# Notes on an Antibody Fv Against HigA

The target is the bacterial HigA family addiction module antidote protein.

Target sequence: MRKHTPIHPGETLNEDFLKPLKMSARALAAHIDVPANRITRIVKGETAITADTAVRLEQAFGVSAKVWLGLQAQYELIKTLAATKGRKKIKPLLAA

Starting antibody Fv, heavy-chain variable domain (HC) then light-chain variable domain (LC), each numbered sequentially: VH: EVQLVESGGGLVKPGGSLRLSCAASGFTDSVLGIHWVRQAPGKGLEWVSSINTIDGNTYYADSVKGRFTISRDNSGNSLFLQMNSLRVEDTAVYYCARTGTDRNSDRPGLYFGNWGQGTLVTVSS VL: QSVLTQTPSASGTPGQRVTISCSGSRSNIGSNRVYWFQQFPGAAPQLLIYRNNNRHSGVPARFSGSKSDTSASLAISGLRSEDEAHYYCAAWDDSLDYWVFGGGTKVTVL

Modelled complex:
């Protein structure tokens, strides 16, 4: 049921990490040596967490880069499933 | 496993000072914040102060700002709370607690997973 | 006065379901994750629930958390005598810019 907006991983970064640590997006960006607007745009849900950002977040927080990229992939999957709900089903290639 | 042990509590008169210590042991490379939380007798929990282990910044509740100072030593495993100008309303058990993540965690998020046993501070005439 | 409002007590007999409520505002529970702590007499609080409904490691499945709008609930199904304790909710508050706690609920097993 796709009536809910998918959760961008920037919400996870902001609400589960930055807010409880009292850390601004700018402070995090400075700590991991990226431009401040990279982090602020992720938090706003405007851009994706890339592999480069995910590796840097792993070093900063100890949460695997794979987890950050997985959150991004799940976000994209949910968006795509919602956008293609009326699409004609593709026939399976295997008789299982 | 991270363990936290508080010490330094005691009886002090209003206007006096005490210094609390929190010794941390165990594996701590995923510790992102260490907090002091207090509990007045028969009352609930109140957050007091924290230090962010990534950037070293310190934070205080309005009720203690200007009177309490949080710090840690260079080894990184001891936390202190210097309490000055103590008032009767500062009477409480003081706990240290950590926030952090598991290394390579499959469940993203911070949590208060480890607490010390607490140390009692009594401020009375 | 705690920022989050909890009823002061709840009770049940073994095997019953007990629900604890925690009422806040848009600046705390409405916008941020809810945590629950269990505290036995003479002991430090222990984390029970984080991120609204995730059980901490070792917490039995009979404990469950939920939130709706500006309120949160902790439910204990199959109540046991060892569940007799104080329970506290907590959340970050965007307006106050620090952590806020509920006043606690004493759960009594009859």

All structures and binding outcomes below were computed by a model; none was measured in a laboratory.

## 1. HC Tyr59 to Phe

The first mutant carried one CDR-H2 substitution, HC Tyr59 to Phe, which was predicted to be strongly advantageous and became the new baseline. In the starting design, HC Tyr59 rested against target Lys22 and its side chain hydrogen-bonded to that residue's backbone. HC Phe59 gave up the hydrogen bond but covered both target Leu21 and Lys22, while neighboring HC Asn52 gained a hydrogen bond to the Lys22 backbone. The less polar ring probably suited the greasy surface of Leu21 better.

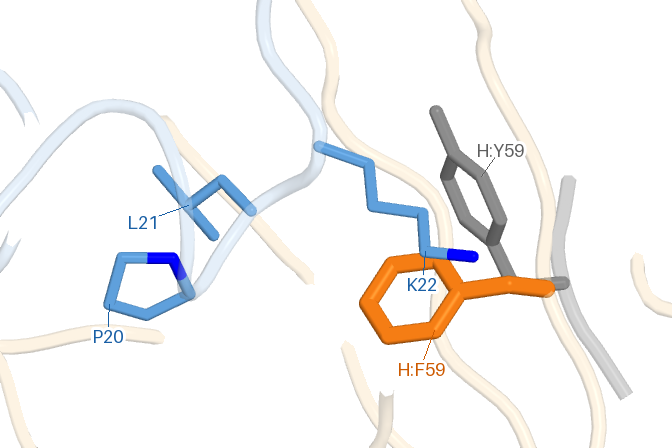
Close-up of HC Tyr59 to Phe, with the old binder laid onto the new pose: old side chain gray, new one orange, and target Pro20, Leu21 and Lys22 blue. Only one of the repeated predictions is pictured each time, with dashes for its possible hydrogen bonds; the discussion ignores those that don't recur across predictions.

## 2. HC Asn52 to Gln and HC Asn57 to Asp

This mutant paired two CDR-H2 substitutions, HC Asn52 to Gln and HC Asn57 to Asp. Together they were predicted to be strongly damaging, so the baseline stood. HC Asn52 had hydrogen-bonded to the backbone of target Leu21 and Lys22; HC Gln52 kept only the Leu21 bond and shifted its packing from Leu21 to Met23. HC Asn57 had hydrogen-bonded to the Lys22 backbone, whereas HC Asp57 made no steady contact. Lost hydrogen bonds probably contributed, but the pair cannot be separated.

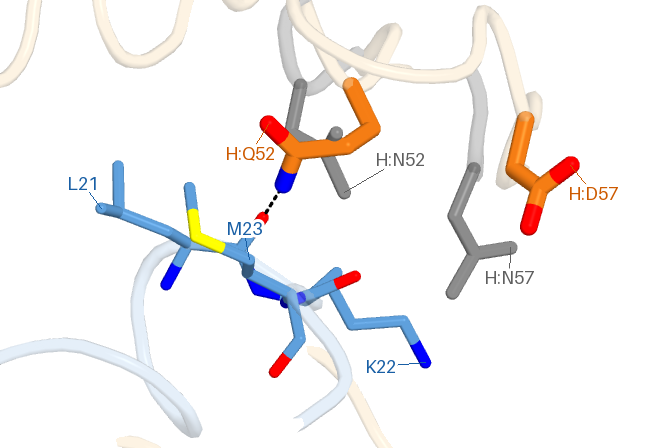
Close-up of HC Asn52 to Gln and HC Asn57 to Asp, with target Leu21, Lys22 and Met23.

## 3. HC Phe59 to Trp and HC Thr101 to Val

HC Phe59 to Trp, in CDR-H2, was combined with HC Thr101 to Val, in CDR-H3. The pair was predicted to be tolerated, with no clear change, and the baseline was retained. HC Trp59 covered target Leu21 and Lys22 just as HC Phe59 had. HC Thr101 had packed against target Phe17 and Val63 and hydrogen-bonded to the Phe61 backbone; HC Val101 was only loosely in touch with all three. Valine cannot make that side-chain hydrogen bond, a loss perhaps offset by small gains elsewhere in CDR-H3.

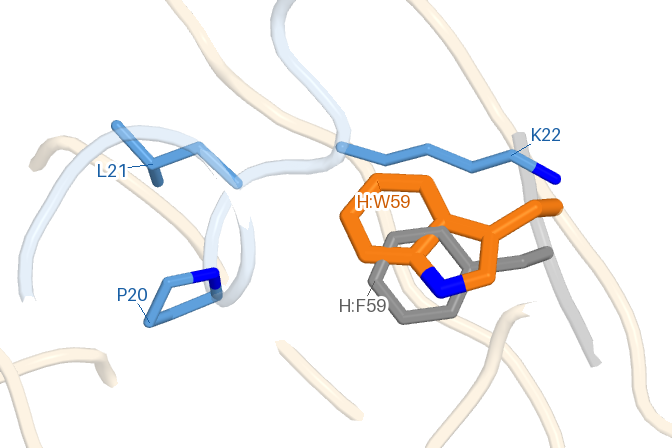
Close-up of HC Phe59 to Trp, with target Pro20, Leu21 and Lys22.

## 4. HC Arg103 to Lys

One CDR-H3 substitution, HC Arg103 to Lys, was predicted to be tolerated, and the baseline did not change. HC Arg103 had lain against target Gly62, while HC Lys103 made only slight contact there. Both side chains are long and positively charged, and glycine offers no side chain to grip, which may be why the exchange mattered so little.

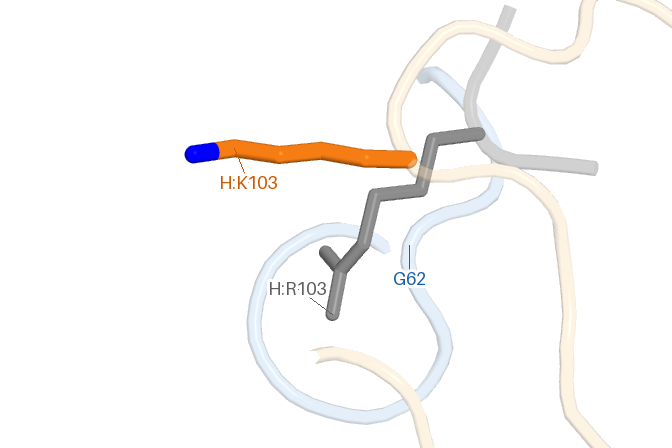
Close-up of HC Arg103 to Lys, with target Gly62.

## 5. HC Gly109 to Ala

HC Gly109 to Ala, also in CDR-H3, was predicted to be damaging, leaving the baseline in place. HC Gly109 had sat near target Phe17 with little contact; HC Ala109 settled against Asp16. That local gain came with losses elsewhere: HC Leu32 left target Phe61, and HC Asn52 lost both its packing on Leu21 and its hydrogen bond to the Leu21 backbone. Even one added methyl group may have been too much bulk here, though some new contacts also formed and the balance is not obvious.

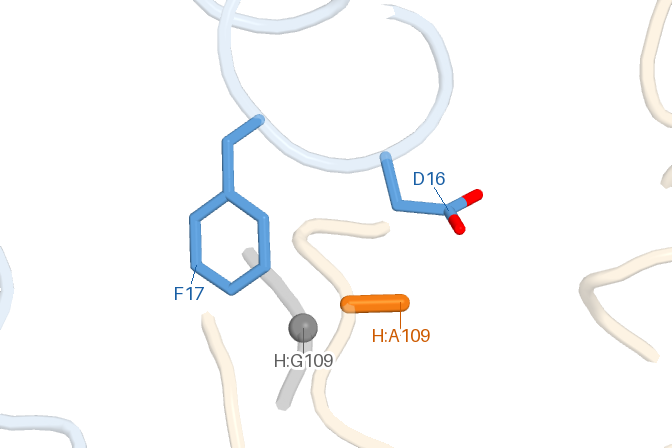
Close-up of HC Gly109 to Ala, with target Asp16 and Phe17.

## 6. HC Pro108 to Leu

The CDR-H3 substitution HC Pro108 to Leu was predicted to be advantageous, and the mutant became the new baseline. Both side chains packed against the same target residues, Thr12, Phe17 and Val67, so the hydrophobic contact was preserved. What differed was the nearby loop: HC Asn104 and HC Ser105 formed backbone-to-backbone hydrogen bonds with target Gly62, and HC Ser105 formed another with Ser64. These added bonds plausibly account for the improvement.

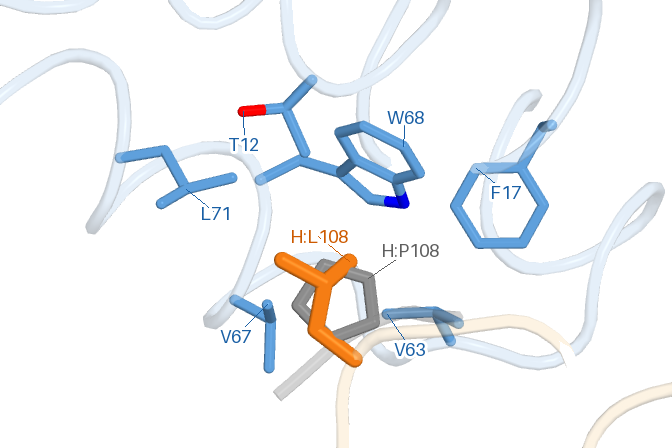
Close-up of HC Pro108 to Leu, with target Thr12, Phe17, Val63, Val67, Trp68 and Leu71.

## 7. HC Arg103 to Lys and HC Tyr111 to Trp

This mutant joined two CDR-H3 substitutions, HC Arg103 to Lys and HC Tyr111 to Trp. They were predicted to be tolerated together, and the baseline was kept. HC Arg103 had only grazed target Gly62, and HC Lys103 made no steady contact. HC Tyr111 had been idle, yet HC Trp111 packed on target Pro20 and Leu21 and hydrogen-bonded to the Asp16 backbone. Meanwhile, HC Leu32 and HC Phe59 both lost contact with Leu21, which may have cancelled the gain.

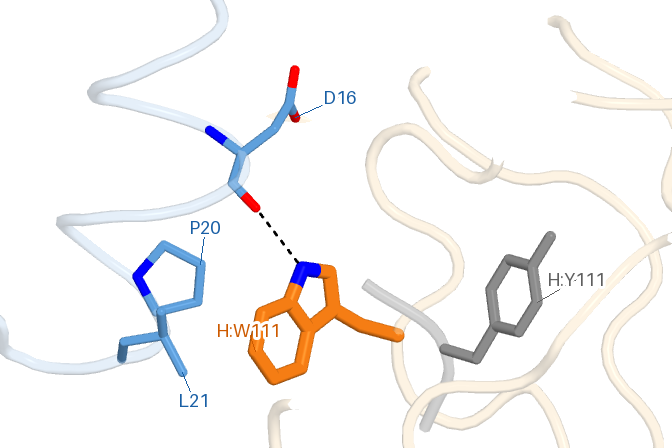
Close-up of HC Tyr111 to Trp, with target Asp16, Pro20 and Leu21.

## 8. HC Leu32 to Trp and HC Phe59 to Trp

HC Leu32 to Trp, in CDR-H1, was introduced with HC Phe59 to Trp, in CDR-H2. The combination was predicted to be advantageous and became the new baseline. HC Leu32 had packed on target Leu21 and Phe61; HC Trp32 reached Phe17 and Val63 as well and hydrogen-bonded to the Phe61 backbone. HC Trp59 held the same Leu21 and Lys22 contacts as HC Phe59. The larger aromatic surface at position 32 is a likely contributor, but neither substitution was tested alone. HC Tyr111 now also hydrogen-bonded to the Asp16 backbone.

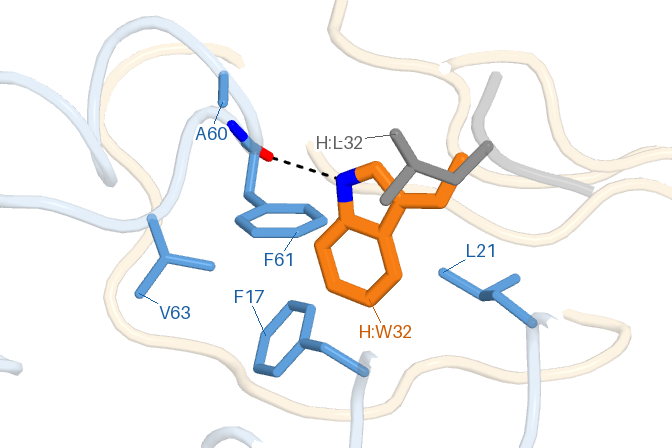
Close-up of HC Leu32 to Trp, with target Phe17, Leu21, Ala60, Phe61 and Val63.

## 9. HC Asn57 to Arg

In CDR-H2, HC Asn57 to Arg was predicted to be strongly damaging, and the baseline remained. The side-chain hydrogen bond to the backbone of target Lys22 survived, so its loss cannot be the explanation. Around it, however, HC Trp32 lost its hydrogen bond to Phe61 and its contact with Val63, and HC Asn52 moved off Leu21. Arginine is much larger than asparagine, and its bulk may have disturbed these neighbors.

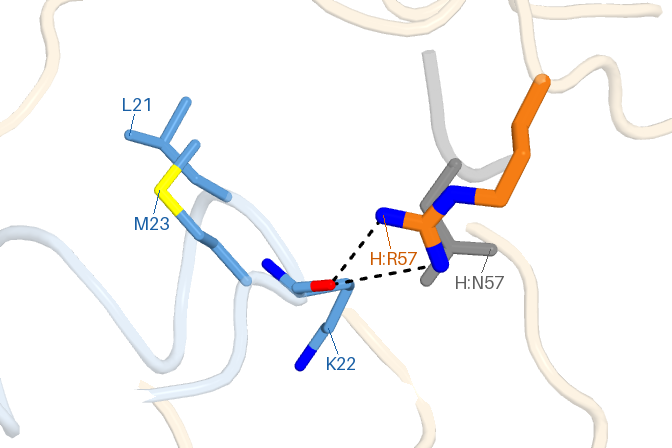
Close-up of HC Asn57 to Arg, with target Leu21, Lys22 and Met23.

## 10. HC Leu108 to Asp

HC Leu108 to Asp, in CDR-H3, was predicted to be damaging, so the baseline carried on. HC Leu108 had packed against target Phe17, Val63 and Val67. HC Asp108 kept only faint contact with the two valines and none with Phe17. A negatively charged side chain is a poor match for such a hydrophobic patch, which probably explains the result.

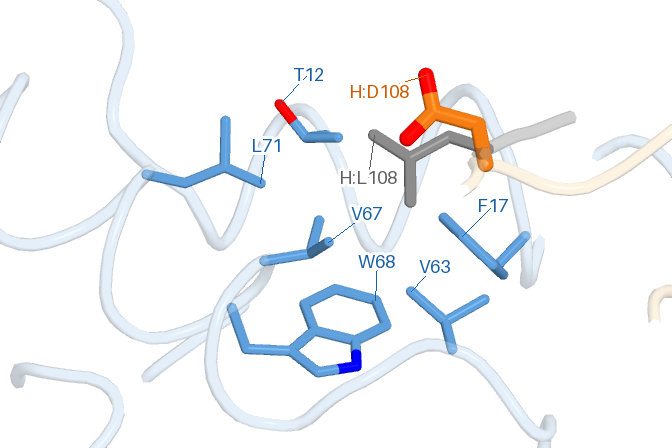
Close-up of HC Leu108 to Asp, with target Thr12, Phe17, Val63, Val67, Trp68 and Leu71.

## 11. LC Asp97 to Tyr and LC Trp99 to Met

Two CDR-L3 substitutions, LC Asp97 to Tyr and LC Trp99 to Met, were predicted to be strongly damaging as a pair, and the baseline was unchanged. LC Asp97 had formed a salt bridge with target Lys22; LC Tyr97 offered only a hydrogen bond from its own backbone. LC Trp99 had covered target Pro20, but LC Met99 made no steady contact. Losing an opposite charge and an aromatic surface together plausibly hurt, in unknown proportions.

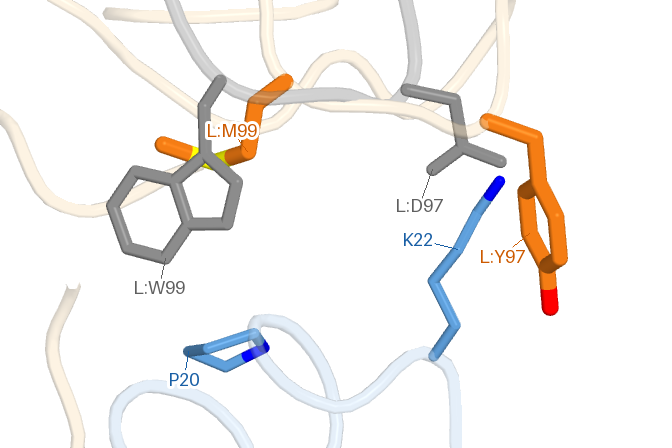
Close-up of LC Asp97 to Tyr and LC Trp99 to Met, with target Pro20 and Lys22.

## 12. HC Ile54 to Lys and HC Asn104 to Glu

HC Ile54 to Lys, in CDR-H2, was joined by HC Asn104 to Glu, in CDR-H3. The mutant was predicted to be strongly damaging, and the baseline held. HC Ile54 had packed against target Met23 and His31, while HC Lys54 made only weak contact with Met23 and Ala60. HC Asn104 had shared a backbone-to-backbone hydrogen bond with Gly62, which disappeared with HC Glu104. A charged lysine probably fits poorly beside Met23, but the share owed to each substitution is unknown.

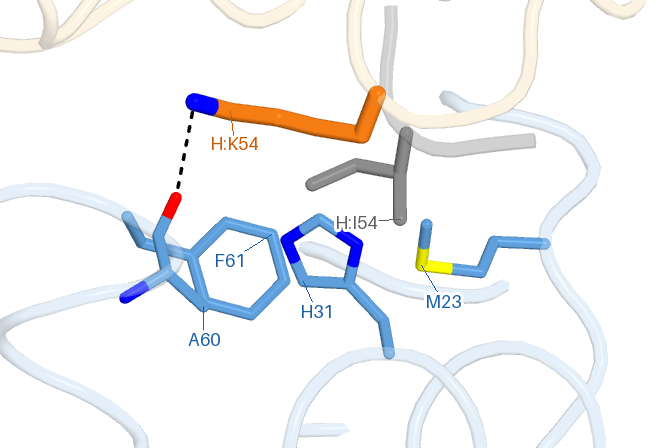
Close-up of HC Ile54 to Lys, with target Met23, His31, Ala60 and Phe61.

## 13. HC Ile54 to Tyr

Tested alone, HC Ile54 to Tyr was predicted to be damaging, and the baseline stayed as it was. HC Tyr54 still packed on target Met23 and His31, as HC Ile54 had. The nearby contact between HC Asp55 and target Ala27 was lost, while HC Leu108 gained one with Thr12. Tyrosine's greater size and polarity may suit this spot less well, but the contacts only partly explain the outcome.

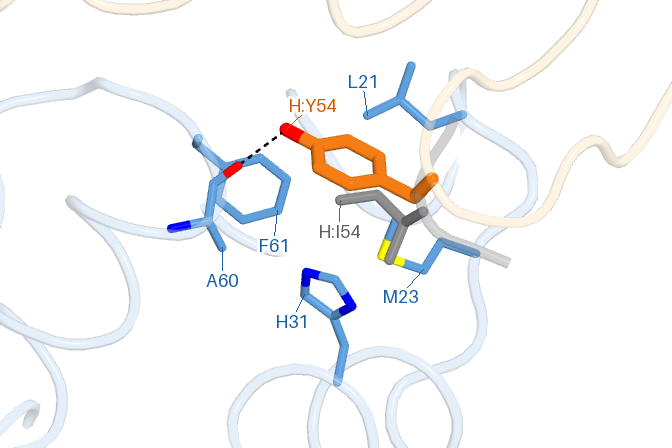
Close-up of HC Ile54 to Tyr, with target Leu21, Met23, His31, Ala60 and Phe61.

## 14. LC Tyr35 to Ile and LC Arg51 to His

LC Tyr35 to Ile, in CDR-L1, and LC Arg51 to His, in CDR-L2, were predicted to be damaging together, and the baseline persisted. LC Tyr35 had made only marginal contact with target Asp16, and LC Ile35 made none. LC Arg51 had packed on Asp16 and formed a salt bridge with it; LC His51 scarcely met it. The lost charge pairing is a likely factor, though the two substitutions were not separated.

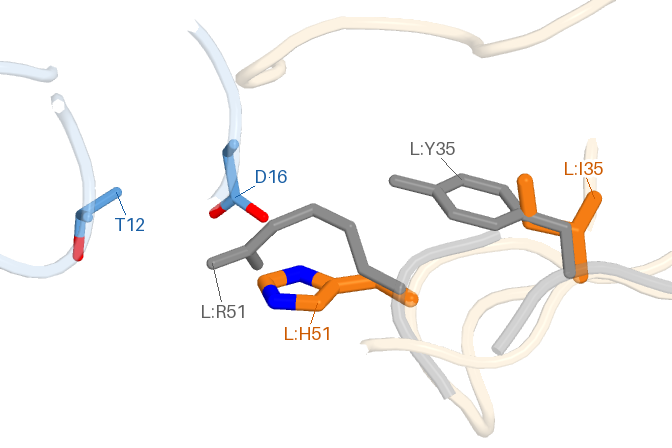
Close-up of LC Arg51 to His and LC Tyr35 to Ile, with target Thr12 and Asp16.

## 15. HC Tyr111 to Pro

The CDR-H3 substitution HC Tyr111 to Pro was predicted to be strongly damaging, and the baseline was not replaced. HC Tyr111 had packed on target Asp16, Pro20 and Leu21 and hydrogen-bonded to the Asp16 backbone. HC Pro111 made no steady contact at all. HC Trp32 also lost its hydrogen bond to Phe61, and HC Asn104 its bond with Gly62. Proline offers neither an aromatic ring nor a polar side-chain group, which probably explains the local loss.

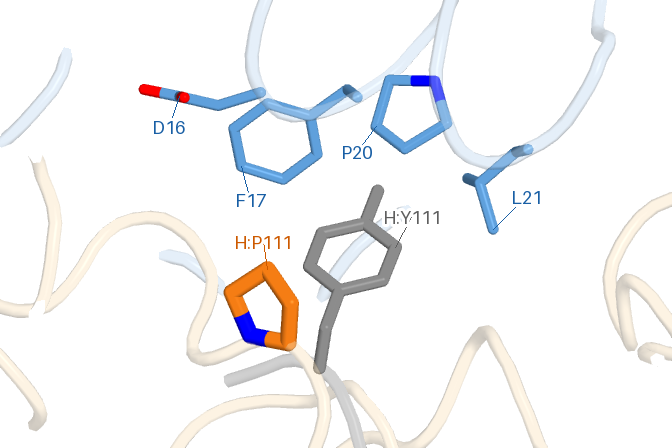
Close-up of HC Tyr111 to Pro, with target Asp16, Phe17, Pro20 and Leu21.

## 16. HC Trp59 to Tyr

In CDR-H2, HC Trp59 to Tyr was predicted to be strongly damaging, so the baseline remained in force. HC Trp59 had covered target Leu21 and Lys22, but HC Tyr59 touched only Lys22. HC Asn52 also left Leu21, and HC Asn57 lost its hydrogen bond to the Lys22 backbone. As in the first trial, the more polar tyrosine seemed less suited to Leu21 than a less polar aromatic ring.

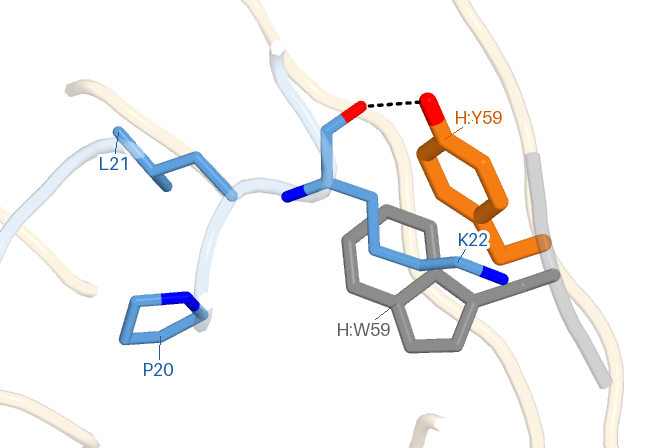
Close-up of HC Trp59 to Tyr, with target Pro20, Leu21 and Lys22.

## 17. HC Tyr111 to Gly and LC Arg33 to Tyr

HC Tyr111 to Gly, in CDR-H3, was paired with LC Arg33 to Tyr, in CDR-L1. The mutant was predicted to be strongly damaging, and the baseline was kept. HC Gly111, lacking a side chain, lost every steady contact that HC Tyr111 had made with target Asp16, Pro20 and Leu21. LC Arg33 had formed a salt bridge with Asp16; LC Tyr33 packed on Glu15 and Asp16 without one. Both losses probably mattered, but their shares cannot be assigned.

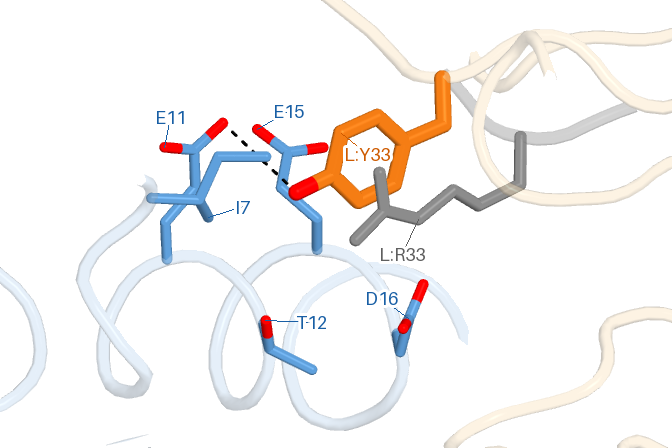
Close-up of LC Arg33 to Tyr, with target Ile7, Glu11, Thr12, Glu15 and Asp16.

## The best design

The best design was the mutant from trial 8, predicted to bind far better than the starting design. It differed by three HC substitutions: Leu32 to Trp, Tyr59 to Trp and Pro108 to Leu.

Final sequence, HC then LC: VH: EVQLVESGGGLVKPGGSLRLSCAASGFTDSVWGIHWVRQAPGKGLEWVSSINTIDGNTWYADSVKGRFTISRDNSGNSLFLQMNSLRVEDTAVYYCARTGTDRNSDRLGLYFGNWGQGTLVTVSS VL: QSVLTQTPSASGTPGQRVTISCSGSRSNIGSNRVYWFQQFPGAAPQLLIYRNNNRHSGVPARFSGSKSDTSASLAISGLRSEDEAHYYCAAWDDSLDYWVFGGGTKVTVL

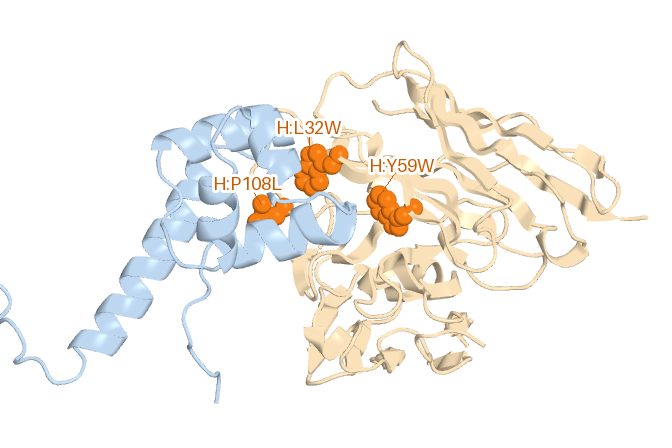
The whole final complex, with the target pale blue, the binder pale orange, and the side chains that differ from the start shown as orange spheres.

## What this target wants from a binder

The predictions favored a hydrophobic center ringed by charge pairs. At HC 59, facing target Leu21 and Lys22, they preferred Phe or Trp to Tyr. At HC 108, facing Phe17 and Val67, Leu did better than Pro, and Asp did worse than Leu. HC 32 appeared to welcome Trp against Phe17, Leu21, Phe61 and Val63, though that evidence came from a pair. HC 54 favored Ile beside Met23 and His31; Tyr was worse, and Lys failed in company with another substitution.

HC 111 called for an aromatic side chain near Asp16, Pro20 and Leu21. Tyr served well, Trp was tolerated in an earlier baseline, and Pro was strongly damaging. HC 57 favored compact, neutral Asn near Lys22: Arg failed alone, and Asp failed alongside a change at HC 52, where Asn also looked worth keeping.

On the light chain, the models paired Arg33 and Arg51 with target Asp16, Asp94 with Lys19, and Asp97 with Lys22, while Trp99 covered Pro20. Keeping these is the cautious choice, although the changes at 33, 51, 97 and 99 were all tested in pairs and Asp94 was never varied.

The predictions advised against charge in the hydrophobic center, loss of the ring at HC 111, and added bulk at HC Gly109. HC 103 was more forgiving, since Lys replaced Arg there without a clear penalty.